# Mutational analysis of an antibody Fv against Plasmodium L-dopachrome isomerase

The target is L-dopachrome isomerase from Plasmodium.

Target sequence: MPCCEVITNVNLPDDNVQSTLSQIENAISDVMGKPLGYIMSNYDYQKNLRFGGSNEAYCFVRITSIGGINRSNNSALADQITKLLVSNLNVKSRRIYVEFRDCSAQNFAFSGSLFG

Starting Fv, with VH and VL each numbered sequentially: VH: EVQLQESGPSLVKPSQTLSLTCSVTGDSITRGWWSWIRKFPGNKLEYMGYIDDFGRTYYHPSLKSRISITRDTSKNQYYLQLNSVTTEDTATYYCASGHKGVWGAGTTVTVSS VL: DIVLTQSPATLSVTPGDSVSLSCRASQSIYTSLHWYQQKSHESPRLLIKYATTLESGIPSRFSGSGSGTDFTLSINSVETEDFGMYFCQQVRYMPSTFGGGTKLEIK

All structures and binding effects described here are computed rather than measured, and they may be mistaken.

## 1. VH G32L and VH F54P

VH G32, in CDR-H1, only grazes target G33, while VH F54, in CDR-H2, packs against target M1 and I66. With leucine and proline in their places, the mutant ranks far worse than the starting design, which remains the current lead. No reliable bound structure emerges. Proline removes an aromatic ring and constrains the backbone, and leucine adds bulk, so either could be responsible.

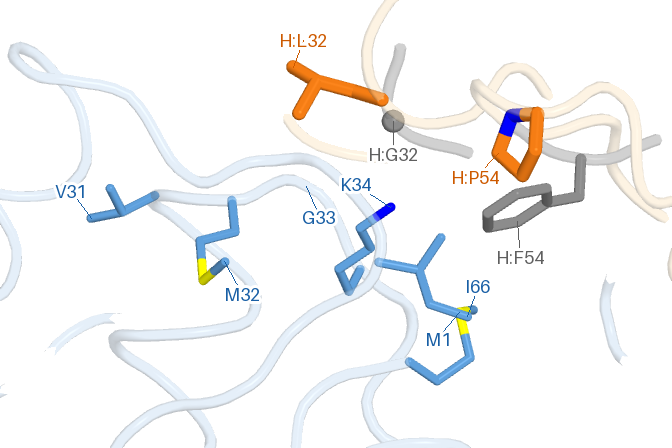
VH F54P and G32L near target M1, G33, K34 and I66, with old side chains in gray, new ones in orange and target residues in blue. Dashes in these pictures mark polar contacts in a single prediction; a bond that most other predictions lack is treated as absent in the text.

## 2. VH G32Q and VL Y30N

Glutamine at VH G32 is paired with asparagine at VL Y30, whose ring lies along target helix residues Q18, S19 and S22. The combination is predicted to be severely damaging and is dropped. The complex cannot be modelled with confidence, although a small amide plausibly covers less of the helix than tyrosine does.

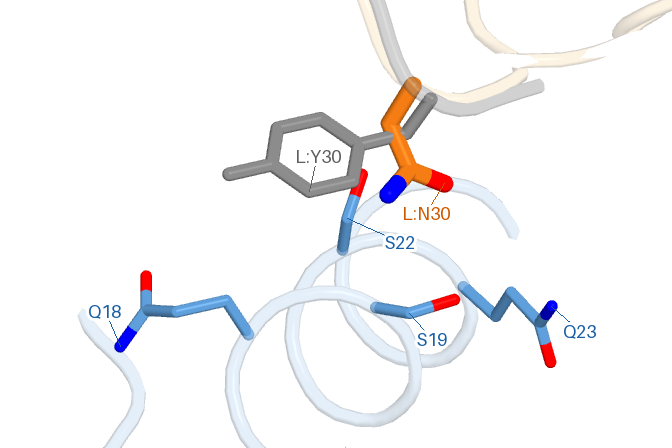
VL Y30N beside target Q18, S19, S22 and Q23.

## 3. VH H99R and VL V91G

VH H99, in CDR-H3, rests on target G33, and VL V91, in CDR-L3, brushes target L36. Changing them to arginine and glycine is predicted to be strongly deleterious, so neither is kept. Arginine still meets G33 and adds hydrogen bonds to the target backbone at D30 and V31, while glycine stays marginal to L36. These contacts do not explain the decline.

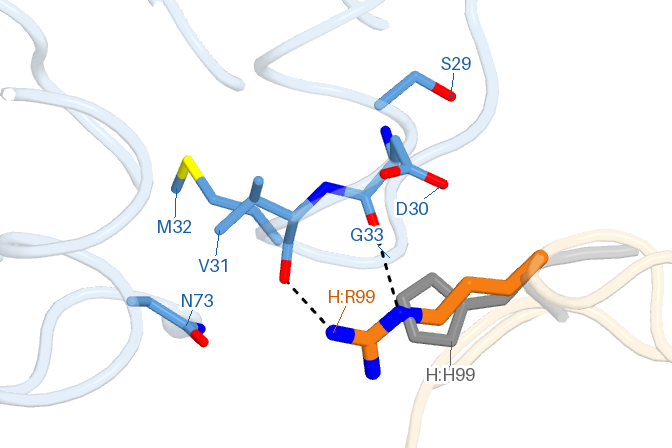
VH H99R with target D30, V31 and G33.

## 4. VH G32D and VH R56S

This mutant places an acid at VH G32 and shortens VH R56, which packs on target F115. It is predicted to bind much worse, and the current lead stands. Aspartate gains nothing at target G33, and serine leaves F115, making only glancing contact with target Y38. Arginine's reach and flat guanidinium group may suit the aromatic F115.

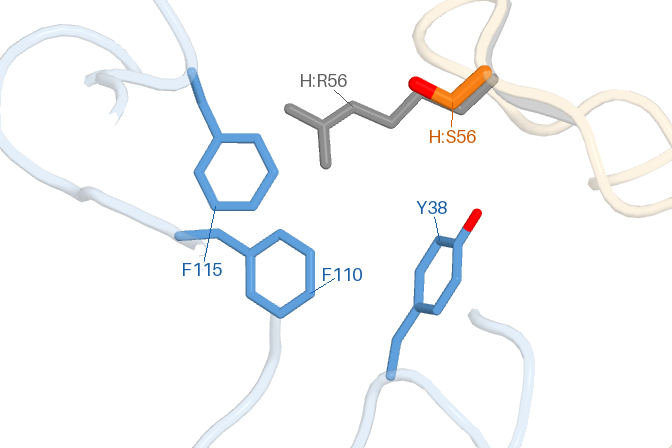
VH R56S near target Y38, F110 and F115.

## 5. VH W33Q and VH Y50I

VH W33 covers target G33, K34 and P35, and VH Y50 also contacts P35. Replacing them with glutamine and isoleucine is predicted to be very harmful, and the mutant is discarded. Its placement on the target is uncertain. Aromatic faces generally pack well against proline, so removing both rings may leave this loop without a complementary surface.

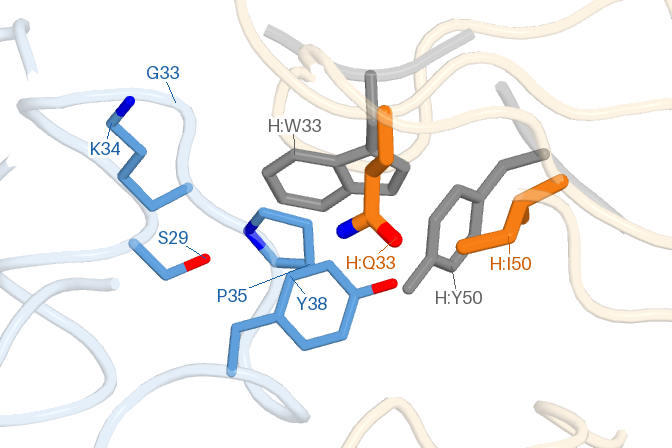
VH W33Q and Y50I around target G33, K34, P35 and Y38.

## 6. VH Y50L and VL S32N

Leucine replaces VH Y50 against target P35, and asparagine replaces VL S32, which hydrogen-bonds to target N26. The mutant ranks worse and is not retained. Asparagine bonds to both S22 and N26 of the target, but leucine loses P35 and scarcely reaches target Y38. The lost packing may outweigh the added polar contact.

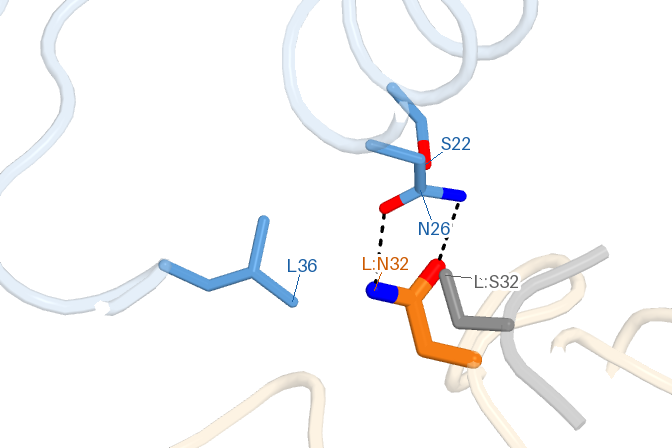
VL S32N with target S22, N26 and L36.

## 7. VH W33Y and VL Y50F

Both mutations exchange one aromatic residue for another: VH W33 lies over target G33, K34 and P35, and VL Y50, in CDR-L2, over target N26 and D30. The mutant is predicted to bind better and becomes the current lead.

Both new rings keep their predecessors' contacts, and the framework residue VL K49 now packs against D30 as well as forming a salt bridge with it. Slightly smaller rings may let the surfaces settle together, but the gain cannot be assigned to either mutation alone.

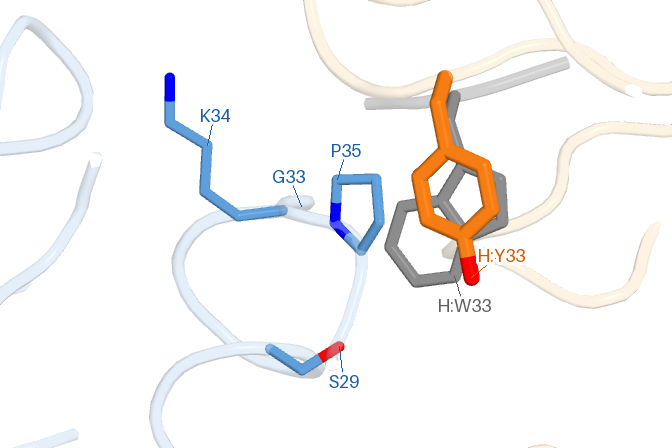
VH W33Y over target S29, G33, K34 and P35.

## 8. VH G32A and VH Y50H

In the current lead, VH Y50 packs on target P35 and Y38, and VH G32 sits at the edge of target G33. Histidine and alanine at these respective positions are predicted to be deleterious, and both are rejected. Alanine packs on G33, while histidine trades the tyrosine's packing for a hydrogen bond to Y38. A smaller, more polar ring may suit this patch less well.

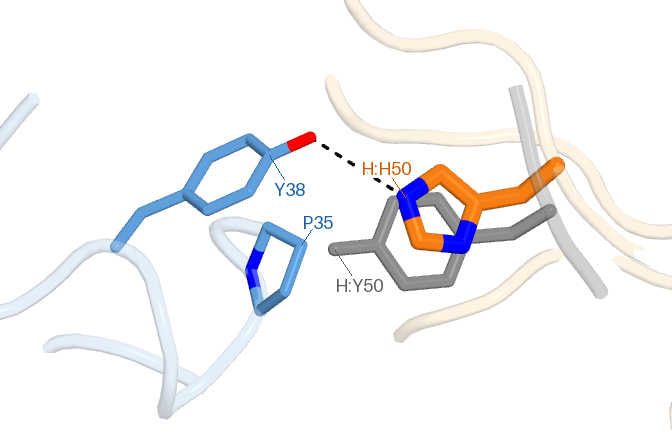
VH Y50H beside target P35 and Y38.

## 9. VL K49N and VL R92T

VL K49 forms a salt bridge with target D30, while VL R92 forms one with target E25 and hydrogen-bonds to target S22. Making both residues uncharged yields a mutant that ranks far worse, leaving the current lead unchanged. Asparagine hardly reaches D30, and threonine only brushes target L36. Loss of charge pairing with the acidic face of the helix is the likely cause.

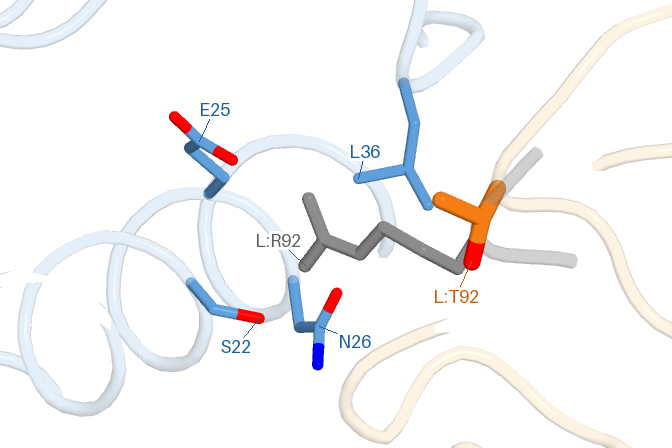
VL R92T near target S22, E25, N26 and L36.

## 10. VH G32A and VL R92S

Alanine returns at VH G32, next to target G33, and serine replaces VL R92, the partner of target S22 and E25. The pair is predicted to be highly damaging and is set aside. Alanine remains peripheral and serine makes no persistent contact. VL V91 gains packing on target L36, but VL T31 loses its hydrogen bond to target N26. VL K49 is intact here, which strengthens the inference that the arginine itself matters.

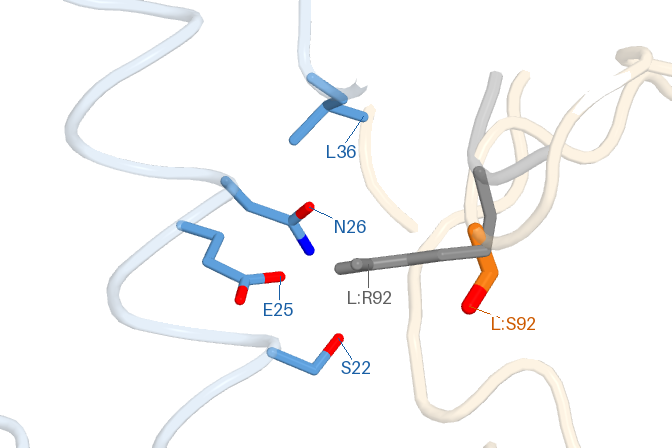
VL R92S with target S22, E25, N26 and L36.

## 11. VH Y33I and VH Y50E

VH Y33 spans target G33 to P35, and VH Y50 meets target P35 and Y38. With isoleucine and glutamate substituted, the Fv is predicted to bind far worse, so the tyrosines stay. Isoleucine retains only P35, glutamate finds no stable partner, and VH D52 loses its hydrogen bond and packing with Y38. The rings may both cover the target and help position the neighbouring aspartate.

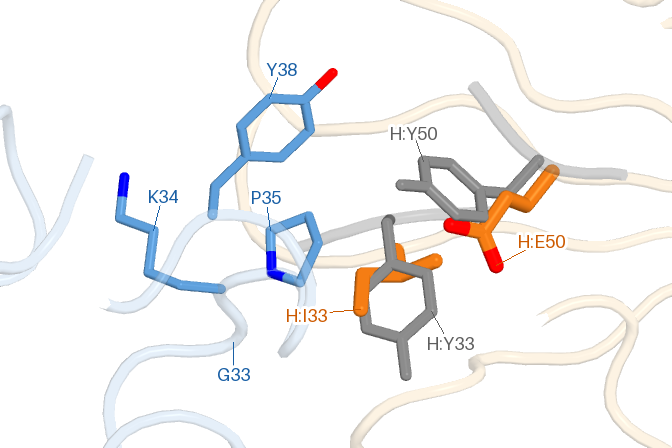
VH Y33I and Y50E around target G33, K34, P35 and Y38.

## 12. VH Y50T and VL V91T

Threonine replaces both VH Y50, against target P35 and Y38, and VL V91, at the fringe of target L36. This mutant ranks much worse and goes no further. The VL contact is essentially unchanged, whereas the VH threonine loses steady contact with the target, suggesting that it is too short to replace the ring.

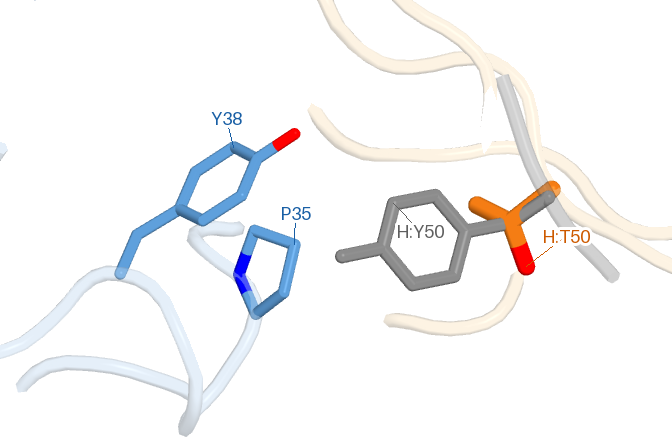
VH Y50T near target P35 and Y38.

## 13. VH H99N and VL S32T

Asparagine replaces VH H99 on target G33, and threonine adds a methyl group to VL S32, a hydrogen-bond partner of target N26. Together they are predicted to be advantageous, and this mutant takes over as the current lead.

Asparagine keeps the G33 contact and bonds to the backbone of target D30. Threonine preserves the hydrogen bond to N26 and also packs against it. VL R92 gains packing on target L36 while losing a hydrogen bond to target S22. Both mutations add an interaction without sacrificing their original one, so either may contribute.

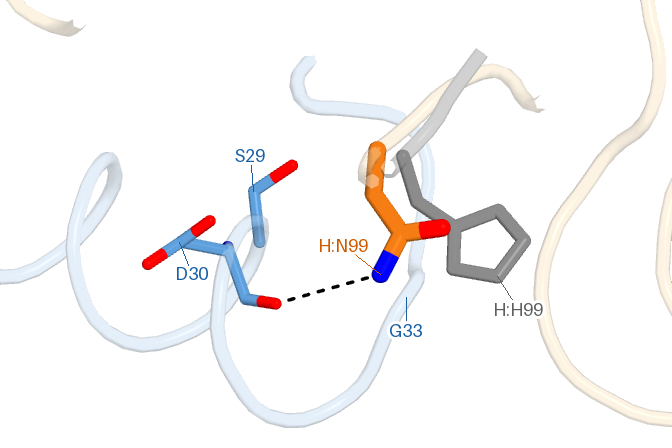
VH H99N beside target S29, D30 and G33.

## 14. VH D52S and VL Y30R

VH D52 packs against and hydrogen-bonds to target Y38, and VL Y30 covers target Q18, S19 and S22. Serine and arginine in their places are predicted to be very harmful and are not adopted. Serine disengages, while arginine forms a salt bridge with target D15 but keeps only Q18 of the former contacts. VH F54 also loses target I66, and VL T32 and R92 each lose an interaction with target N26. The new charge pair apparently cannot offset such widespread loosening.

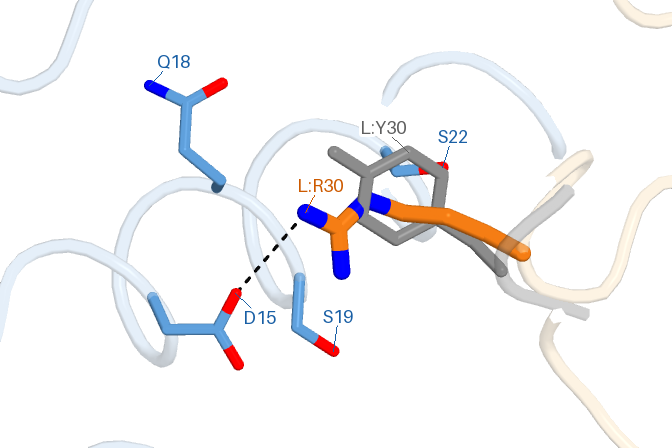
VL Y30R with target D15, Q18, S19 and S22.

## 15. VH G32P and VH Y50F

Proline replaces VH G32 beside target G33, and VH Y50, on target P35, loses its hydroxyl. The mutant is predicted to bind worse, so the current lead is kept. Proline packs on G33, and phenylalanine on P35 and target Y38. However, VH N99 shifts its backbone hydrogen bond from target D30 to S29, and VL R92 loses target N26 and L36. The cost may lie in these indirect changes.

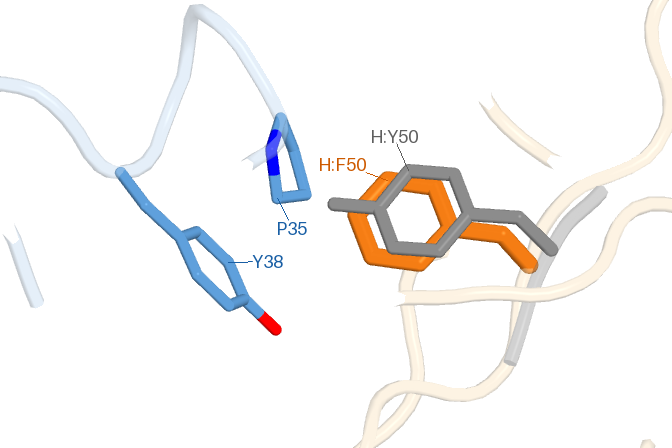
VH Y50F against target P35 and Y38.

## 16. VH Y50L and VL F50L

Leucine replaces VH Y50, on target P35, and VL F50, on target N26 and D30. A far worse ranking follows, and both rings are retained. The leucines still contact P35 and N26, but VL position 50 no longer reaches D30, and VH N99 loses its bond to that residue's backbone. Hydrophobicity alone seems insufficient without the breadth of a ring.

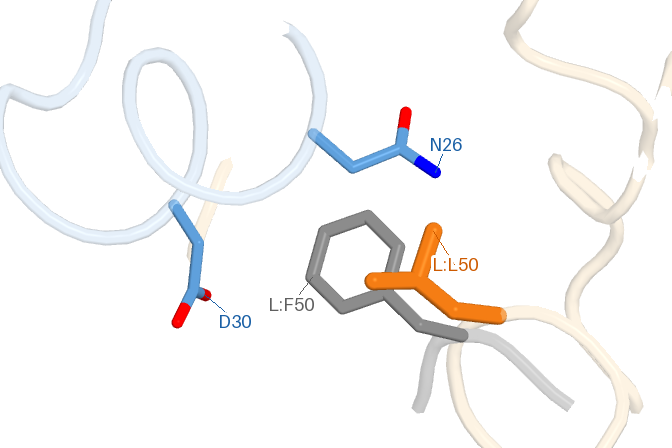
VL F50L beside target N26 and D30.

## 17. VL T32S and VL F50Y

These mutations restore the starting VL at T32, which contacts target N26, and F50, which contacts target N26 and D30. The reversion is predicted to be deleterious and is not carried forward. Tyrosine keeps the ring's contacts, but serine hydrogen-bonds to N26 without packing on it, and VL R92 loses target L36. At least one of the two earlier VL mutations therefore appears useful, with the contacts pointing toward threonine's methyl group.

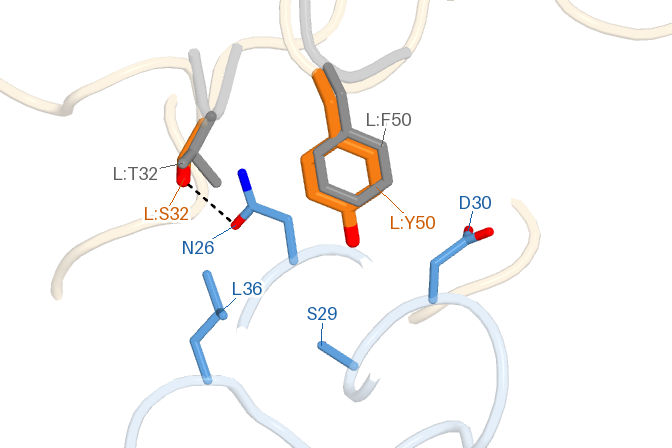
VL F50Y and T32S with target N26, S29, D30 and L36.

## 18. VH R56K and VL Y30R

Lysine preserves the charge of VH R56, which lies on target F115, and arginine again replaces VL Y30 along target Q18, S19 and S22. The mutant ranks far worse than the current lead and is rejected. Lysine makes no lasting contact, suggesting that charge alone does not hold F115. Arginine pairs with target D15 and packs on Q18 and S22, but VL T32 and R92 again lose interactions with target N26, and R92 leaves target L36. Reaching for D15 may disturb the neighbouring VL contacts.

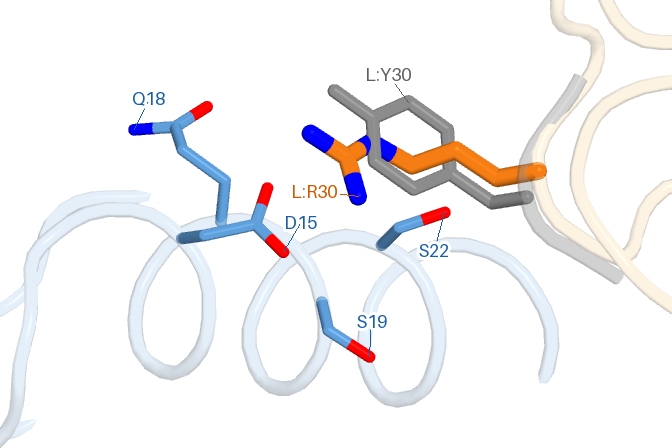
VL Y30R near target D15, Q18, S19 and S22.

## The final design and the target's preferences

The best design is mutant 13, which carries VH W33Y and H99N with VL S32T and Y50F. It ranks far better than the starting Fv, and its interface is modelled with confidence.

Final sequence: VH: EVQLQESGPSLVKPSQTLSLTCSVTGDSITRGYWSWIRKFPGNKLEYMGYIDDFGRTYYHPSLKSRISITRDTSKNQYYLQLNSVTTEDTATYYCASGNKGVWGAGTTVTVSS VL: DIVLTQSPATLSVTPGDSVSLSCRASQSIYTTLHWYQQKSHESPRLLIKFATTLESGIPSRFSGSGSGTDFTLSINSVETEDFGMYFCQQVRYMPSTFGGGTKLEIK

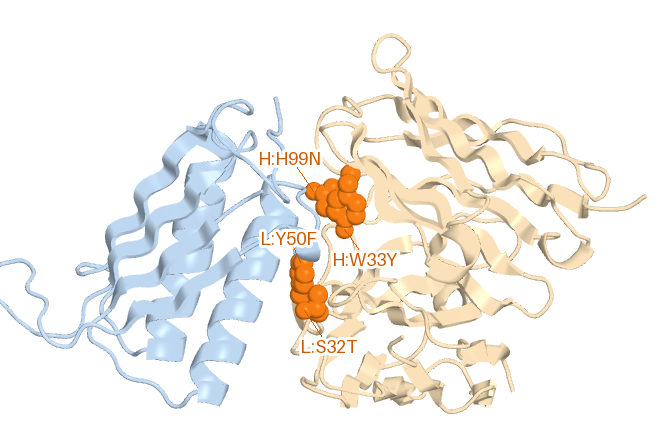
The final complex, with the target in pale blue, the Fv in pale orange and side chains that differ from the start as orange spheres.

Because mutations come in pairs, preferences at individual positions remain inferences. Around target G33, K34, P35 and Y38, the predictions favor tyrosines at VH 33 and 50, with VH D53 pairing with K34 and VH D52 bonding to Y38. Asparagine at VH 99 links G33 to the D30 backbone. The final design also keeps VH F54 on target M1 and I66, and VH R56 on target F115.

Along the target helix, the predictions favor rings at VL Y30 and F50, small hydroxyl-bearing residues at VL T31 and T32 for target N26, and long, positive side chains at VL K49 and R92 for target D30 and E25.

They disfavor replacing interface rings with aliphatic or polar side chains, shortening the salt-bridging residues, and gaining a polar contact at the expense of existing packing. Every mutant that alters VH G32 or VL V91 also ranks worse, although its second mutation may be responsible. The changes favored here are conservative ones that preserve existing contacts and refine the fit around target N26 and D30.